The target was an NAD-binding protein, with this sequence: MVAAYADPVVTTGGRGSALRVKLLNNLLFAAIAQLTLGGVEAGKALGIEESTLLDALAVSSGGSTAGRYITARGGAQPFIATVTPYLRKDVEACGDVAAETGVDLSTLLTAARSGPIGLGRPSPSETELLHEDHH

The starting binder was a nanobody, numbered here sequentially along its chain: EVQLVESGGGLVQTGDSLRLSCAASGSISDDAIWAWFRQAPGKQRELVARVLTPRAIKYADFAKVRFTISRDTAKQTVYLQMSSLRPEDTAVYYCAVLADFGEYWGQGTQVTVSS

Structure prediction before any mutation:
Amino acid sequence: MVAAYADPVVTTGGRGSALRVKLLNNLLFAAIAQLTLGGVEAGKALGIEESTLLDALAVSSGGSTAGRYITARGGAQPFIATVTPYLRKDVEACGDVAAETGVDLSTLLTAARSGPIGLGRPSPSETELLHEDHH
Amino acid sequence: EVQLVESGGGLVQTGDSLRLSCAASGSISDDAIWAWFRQAPGKQRELVARVLTPRAIKYADFAKVRFTISRDTAKQTVYLQMSSLRPEDTAVYYCAVLADFGEYWGQGTQVTVSS
Repeated sequence: MVAAYADPVVTTGGRGSALRVKLLNNLLFAAIAQLTLGGVEAGKALGIEESTLLDALAVSSGGSTAGRYITARGGAQPFIATVTPYLRKDVEACGDVAAETGVDLSTLLTAARSGPIGLGRPSPSETELLHEDHH
Repeated sequence: EVQLVESGGGLVQTGDSLRLSCAASGSISDDAIWAWFRQAPGKQRELVARVLTPRAIKYADFAKVRFTISRDTAKQTVYLQMSSLRPEDTAVYYCAVLADFGEYWGQGTQVTVSS
């Protein structure tokens, strides 16, 4: 699985709405994947095997496209290895968009950066925006 | 935008073979996961087969012996070769693709197997 024909091309200035929808989709995918993997880890602590949980979620309201990707890739670790470099670029791009436009993506960015997928830290541009908002 | 178009369905007799095709419009990455599902009247949709690479293929139990999934990356097309068809294989067959953190479905193609 490769985002995008890999990553969205990010240029200076205005972007087409189709590229921004794709970027937001991938941010949501990253956040949902992190939460789903957190559920898998909690399930293991509760004595529920990974495949059992993912199969049950797939037919329940906690199911998602991200869960189906995890299953189709053969579990959490192969999924993480496959998606990390691509989601990292997308999450970084979302951080840059937030810094450039002032749009508040903090809830989504926090979720996407919290979990077993190593998706990085706030960008320098994003960090400057957060400081300004607190002052 | 990715669209998937299935073709190759039709009415056949028990014991016949049939080859389904699914072609994607628009670019899909080479590491996409392609699958066939089917839905018989009054039943839930079920996986028939999926393919990531030639060495990473999964078949449903009913399909393992009689059906073969294959993929032509250059044509962005997946195939389902169905052999020794039976009336219980009568269903709408759907192509699905997981790609670019998305999930895409075709409209389906009808396969009807008569006695």

All structures and binding effects here were predicted by a model, and experiments might show something different.

Round 1 made the edit D100I, and predicted affinity was far lower than for the starting design. In the binder's CDR3 loop, Asp100 had formed a backbone hydrogen bond with the target's Lys22. The isoleucine variant could not be placed reliably on the target. An acidic side chain may suit the neighbourhood of that lysine better than a branched, greasy one.

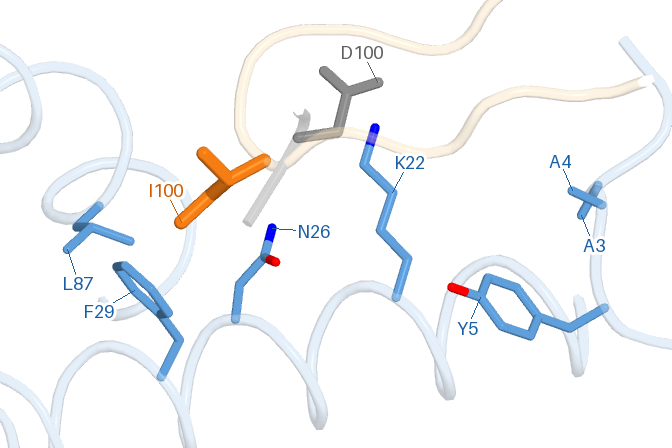
D100I near the target's Lys22, Asn26 and Phe29, with the old side chain gray, the new one orange and target residues blue. Here and below, any dashes link polar atoms that lie close in one sampled model; the text follows the consensus of the predictions, so the two can differ.

Round 2 tried L98V/D100K, which came out far behind the start in the prediction. The binder's Leu98 had rested against the target's Tyr69, and the variant had no dependable binding position. Valine has less reach, and a lysine at 100 could be repelled by the target's Lys22, so either edit might have been responsible.

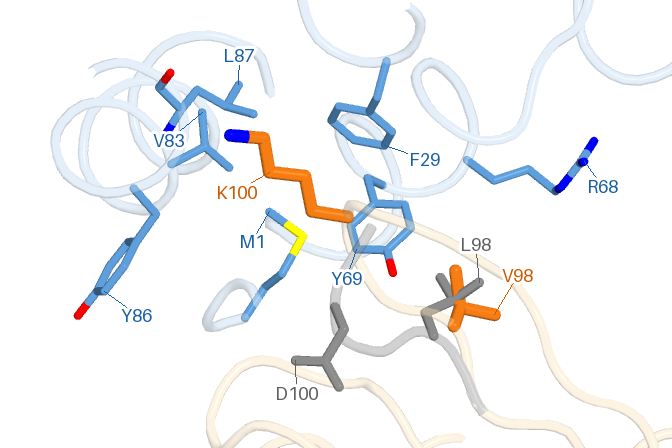
L98V/D100K laid onto the earlier design's pose, with the target's Phe29, Arg68 and Tyr69.

With F101M/G102Y in round 3, the modelled interaction got much weaker. The binder's Phe101 had nestled among the target's Asn26, Phe29, Val83, Tyr86 and Leu87, with backbone hydrogen bonds to Asn25 and Tyr69. Its neighbour Gly102 also had a backbone bond to that tyrosine. No convincing complex emerged, perhaps because a largely hydrophobic pocket lost its ring, or because a bulky tyrosine crowded the loop.

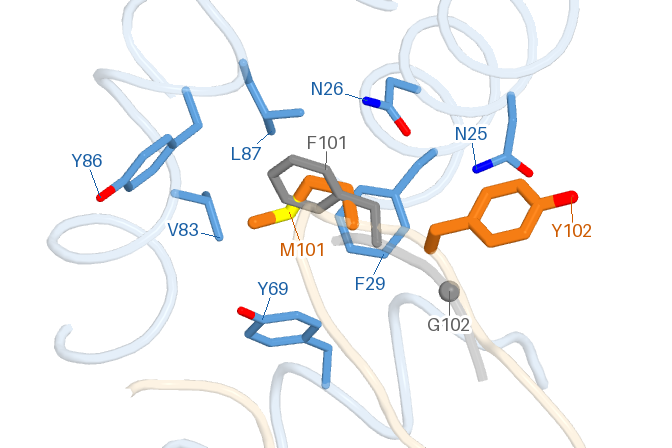
F101M/G102Y among the target's Asn25, Phe29, Tyr69 and Tyr86.

Round 4 brought R55S/G102N, and this design scored above the start. Binder position 55, in CDR2, had no lasting contact with the target as either arginine or serine, while Asn102 kept glycine's backbone hydrogen bond to the target's Tyr69. The contacts did not explain the gain, and neither edit could be credited alone. Both were carried forward in the new running best.

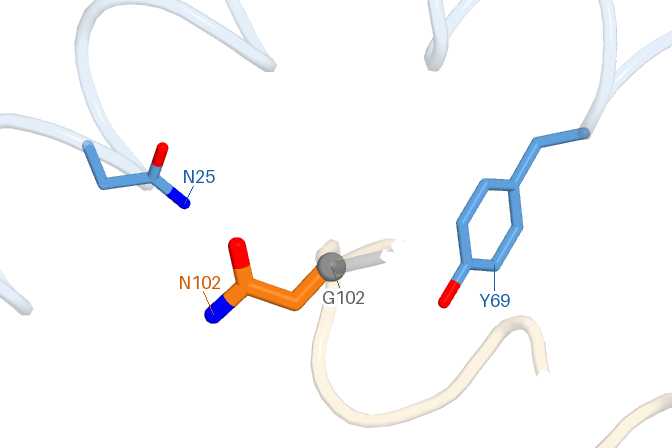
G102N beside the target's Asn25 and Tyr69.

In round 5, N102L came out behind that running best in the prediction. The backbone bond to the target's Tyr69 survived, and the binder's Leu98 even added contact with the target's Arg68. No lost contact accounted for the decline, though a hydrophobic side chain may have been less comfortable here than an amide.

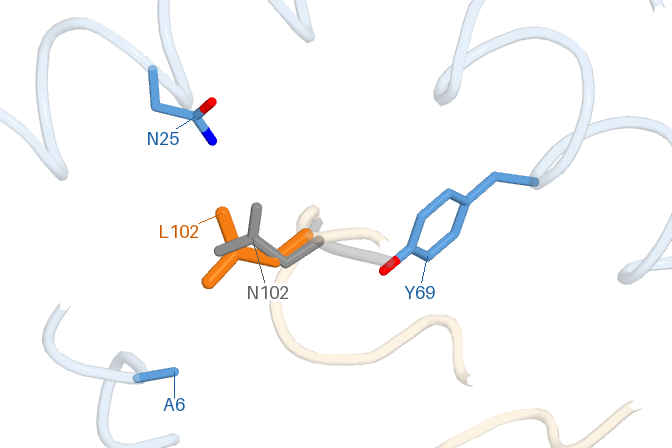
N102L with the target's Ala6, Asn25 and Tyr69.

Round 6 moved to CDR2 with R50H, and predicted affinity was about the same. Histidine lay against the target's Ala72, as arginine had. Elsewhere, the binder's Gln44 met the target's Val59 and its Leu98 met the target's Arg68, but its Asp31 lost a salt bridge to the target's Arg73. These changes may have cancelled out, and the edit was not kept.

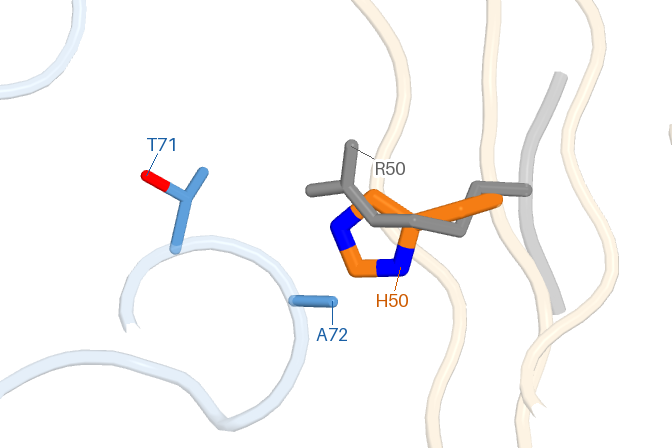
R50H next to the target's Thr71 and Ala72.

N102I, in round 7, scored far below the running best. Where the binder's Asn102 had made its backbone bond to the target's Tyr69, isoleucine left the whole arrangement uncertain. Isoleucine is hydrophobic like leucine but branches closer to the backbone, which may have made the loop's shape harder to maintain.

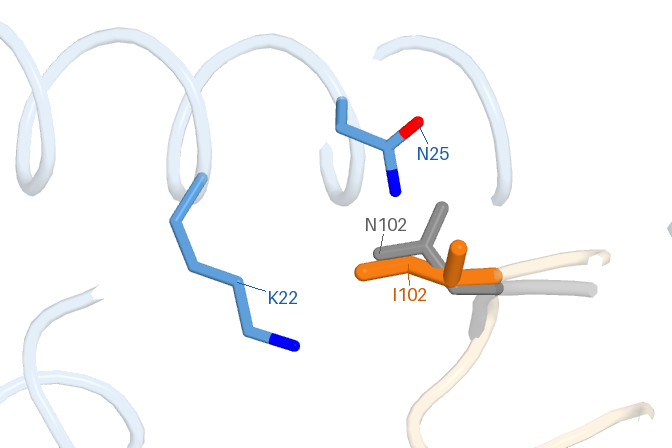
N102I near the target's Lys22 and Asn25.

Round 8 tried N102D, and the prediction came out roughly level. Aspartate kept the backbone bond to the target's Tyr69 and added a salt bridge to its Lys22 and a hydrogen bond to its Asn25. The binder's Asp100 also regained a backbone bond to that lysine, which the running best lacked. The cost of stripping water from a charged group may have offset these additions. Asn102 stayed.

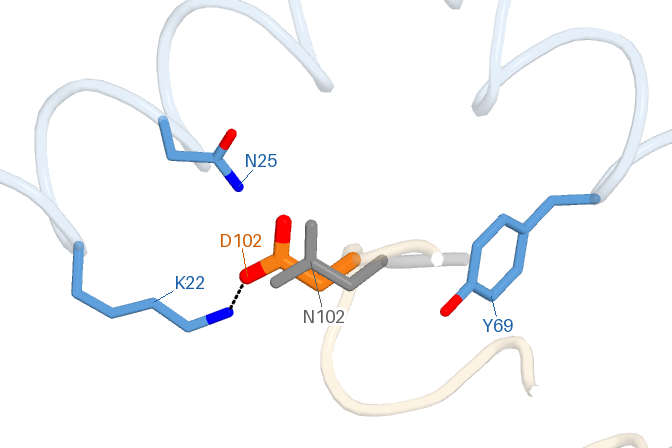
N102D with the target's Lys22, Asn25 and Tyr69.

For L98I/F101M in round 9, predicted affinity was much lower. The binder's leucine had leaned on the target's Tyr69 and its phenylalanine had filled the pocket around the target's Phe29, but their replacements could not be located with confidence. Both edits preserved hydrophobic character, which suggested that shape also mattered at one or both positions.

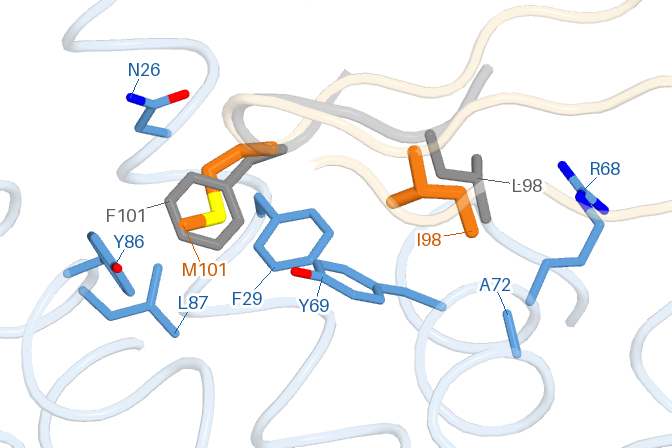
L98I/F101M among the target's Phe29, Arg68, Tyr69 and Tyr86.

Round 10 combined L98I/A99M, and the modelled interaction became far weaker. The binder's Leu98 and Ala99 had both engaged the target's Tyr69, one by packing and the other by a backbone hydrogen bond. The variant gave no trustworthy complex. Methionine may have been too large for the alanine's place, although the isoleucine could equally have been the cause.

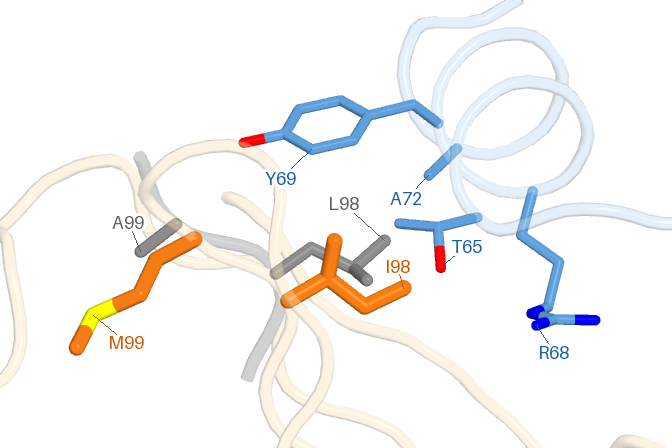
L98I/A99M beside the target's Thr65, Arg68, Tyr69 and Ala72.

T53D/A99P followed in round 11 and fell far behind in the prediction. The binder's Thr53 had made no consistent contact, whereas its Ala99 had that backbone bond to the target's Tyr69. The new contacts were too uncertain to read. Proline restricts the backbone and has no amide hydrogen to donate, making it the likelier culprit, but it was not tested alone.

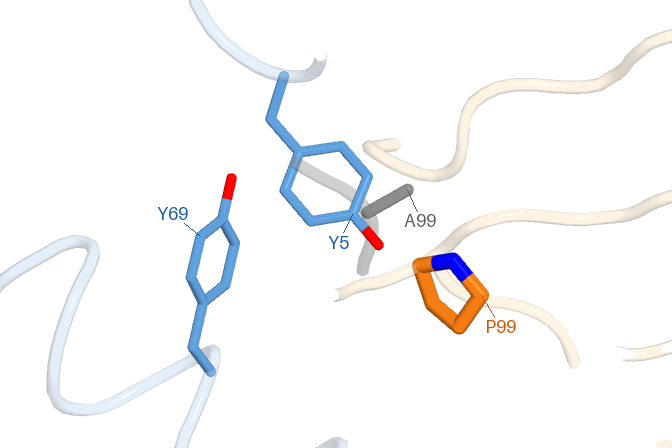
A99P with the target's Tyr5 and Tyr69.

Round 12 made the single edit F101I, which scored far below the running best. Isoleucine still touched the target's Asn26, Phe29, Val83 and Leu87, but it lost Tyr86 and the backbone bonds to Asn25 and Tyr69. The binder shifted, and its Asp100 now lay against the target's Tyr86. Binder residues Asp31, Arg50 and Ala99 respectively lost the salt bridge to the target's Arg73, the contact with its Ala72 and the backbone bond to its Tyr69. The phenylalanine ring therefore seemed to position the wider interface as well as fill its own pocket.

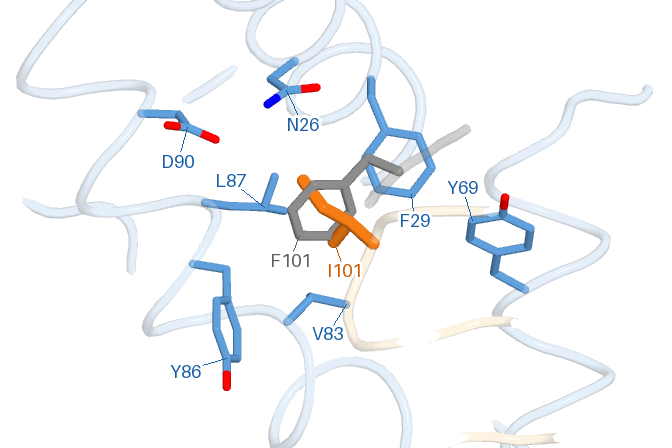
F101I surrounded by the target's Asn26, Phe29, Val83, Tyr86 and Leu87.

In round 13, I33V/L98I left predicted affinity far lower. The binder's Ile33, in CDR1, had sat against the target's Ala72 and Arg73, just along from where Leu98 met the target's Tyr69. No reliable placement was found for the variant. Shortening one side chain and rebranching the other may have loosened the fit along this helix.

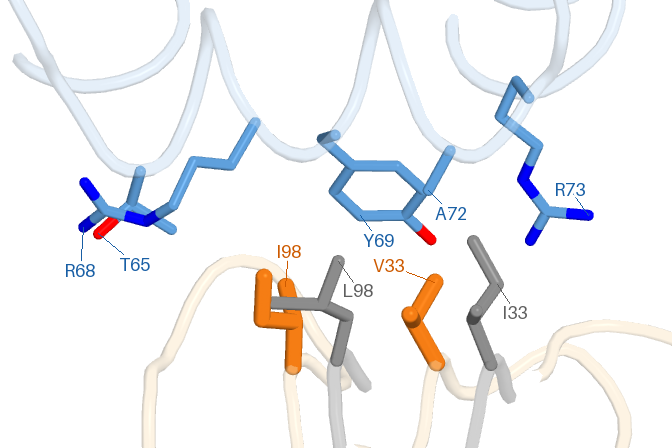
I33V/L98I alongside the target's Tyr69, Ala72 and Arg73.

The edit in round 14 was E103Y, and the modelled interaction weakened sharply. The binder's Glu103 had formed a hydrogen bond with the target's Thr65 and a salt bridge with its Arg68. With tyrosine, the binding geometry was unresolved. A neutral ring cannot replace that charge pairing, and its bulk may have added to the problem.

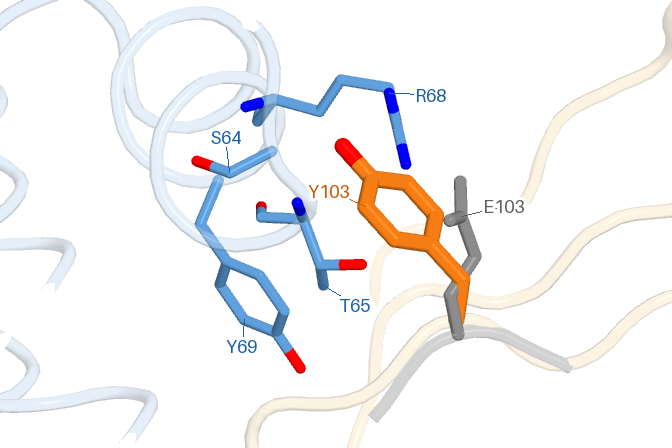
E103Y laid onto the earlier design's pose, near the target's Thr65, Arg68 and Tyr69.

Round 15 tested L98V/A99V, which came out far behind in the prediction. The packing and backbone bond that these binder positions had offered the target's Tyr69 could no longer be assigned with any certainty. Adjacent valines, both branched next to the backbone, may have distorted this stretch of CDR3.

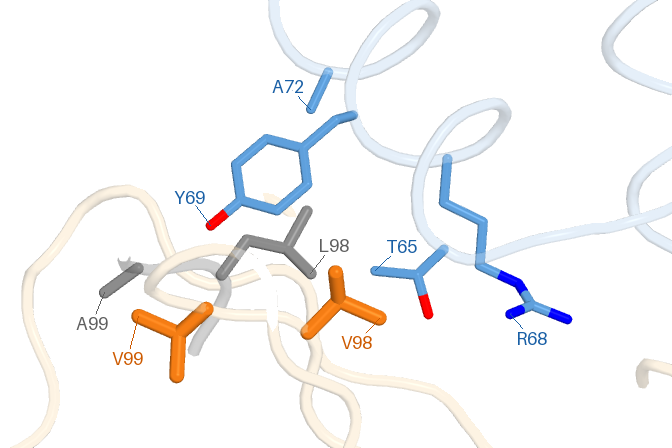
L98V/A99V with the target's Thr65, Arg68, Tyr69 and Ala72.

With F101I/N102L in round 16, predicted affinity was much lower. The pocket contacts and backbone bonds of the binder's Phe101 and Asn102 gave way to a poorly defined complex. Each edit had already been unfavorable alone, and there was no sign that one compensated for the other.

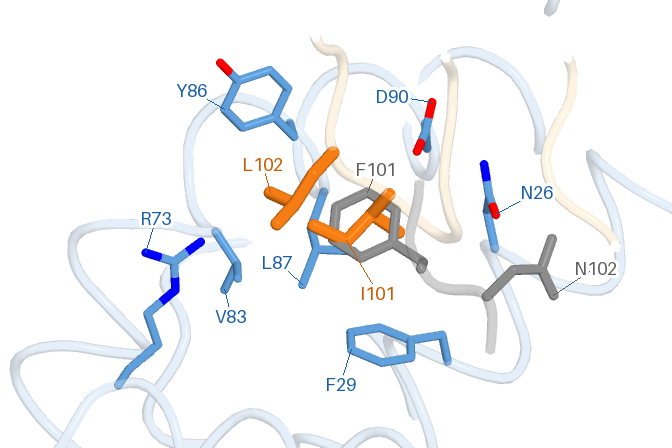
F101I/N102L among the target's Asn26, Phe29, Tyr86 and Leu87.

Round 17 paired L98A/N102R, and the design scored far below the running best. Both binder positions had contacted the target's Tyr69, and the variant had no clear seat on the target. Alanine removed most of leucine's packing surface, while arginine may have brought unwelcome positive charge near the target's Lys22. Their effects could not be separated.

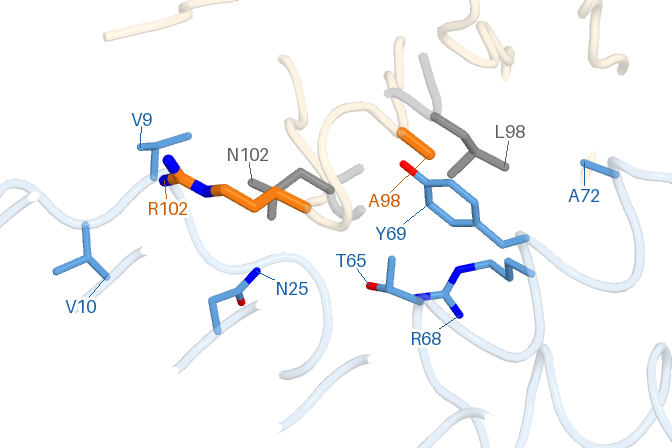
L98A/N102R near the target's Asn25, Arg68 and Tyr69.

Round 18 made the edit R50Y, and the modelled interaction got stronger. Arginine had touched the target's Ala72, while tyrosine covered both Thr71 and Ala72. The binder's Lys58 also reached that threonine and its Leu98 met the target's Arg68, although its Asp31 lost the salt bridge to the target's Arg73. Those last two changes had also accompanied histidine without a gain, so the broader packing around the target's Thr71 was the more plausible explanation. The edit was kept.

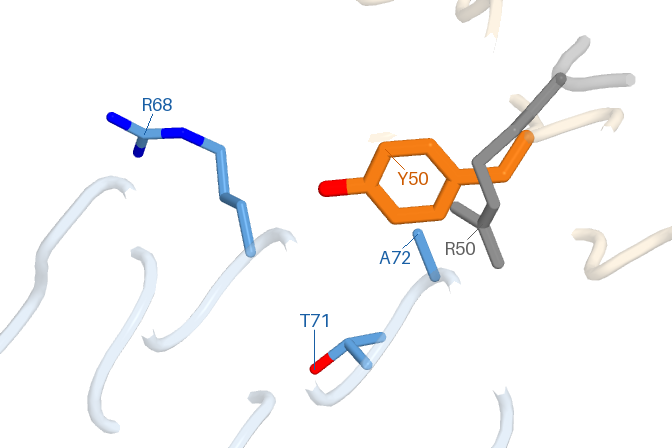
R50Y beside the target's Arg68, Thr71 and Ala72.

The best design overall thus carried R50Y/R55S/G102N. It came out far ahead of the start in the prediction, with moderate confidence in its modelled interface.

Its sequence was: EVQLVESGGGLVQTGDSLRLSCAASGSISDDAIWAWFRQAPGKQRELVAYVLTPSAIKYADFAKVRFTISRDTAKQTVYLQMSSLRPEDTAVYYCAVLADFNEYWGQGTQVTVSS

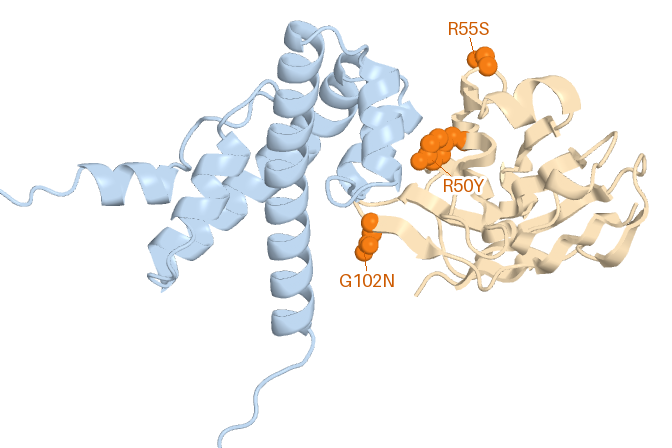
The whole final complex, with the target pale blue, the binder pale orange and the side chains changed by R50Y/R55S/G102N as orange spheres.

So what did this target want from a binder? The predictions favored a CDR3 fitted closely against its helices. At the centre was the binder's Phe101, an aromatic ring in the pocket formed by the target's Asn26, Phe29, Val83, Tyr86 and Leu87. Binder positions 99, 101 and 102 made backbone hydrogen bonds to the target's Tyr69, Leu98 packed against its Arg68 and Tyr69, and the acidic Glu103 paired with its Thr65 and Arg68. Aspartate was favored at binder position 100. A small polar residue suited 102, where asparagine and aspartate did about equally well.

Outside CDR3, the predictions favored a broad aromatic side chain at binder position 50, with tyrosine lying over the target's Thr71 and Ala72. The binder's Ile33 supplied hydrophobic packing nearby, and its Asp31 kept a backbone bond to the target's Arg73, though their salt bridge appeared dispensable. The binder's Ser55 was retained without any demonstrated role of its own.

The clearest things to avoid in the binder were isoleucine at 100 or 101, leucine or isoleucine at 102, and tyrosine in place of the charge at 103. Every design that changed Ile33, Leu98 or Ala99 also fell far behind in the prediction, but always with a second edit, so leaving them alone was the cautious reading. Extra contacts did not by themselves raise predicted affinity, and even a swap between hydrophobic side chains could lower it greatly.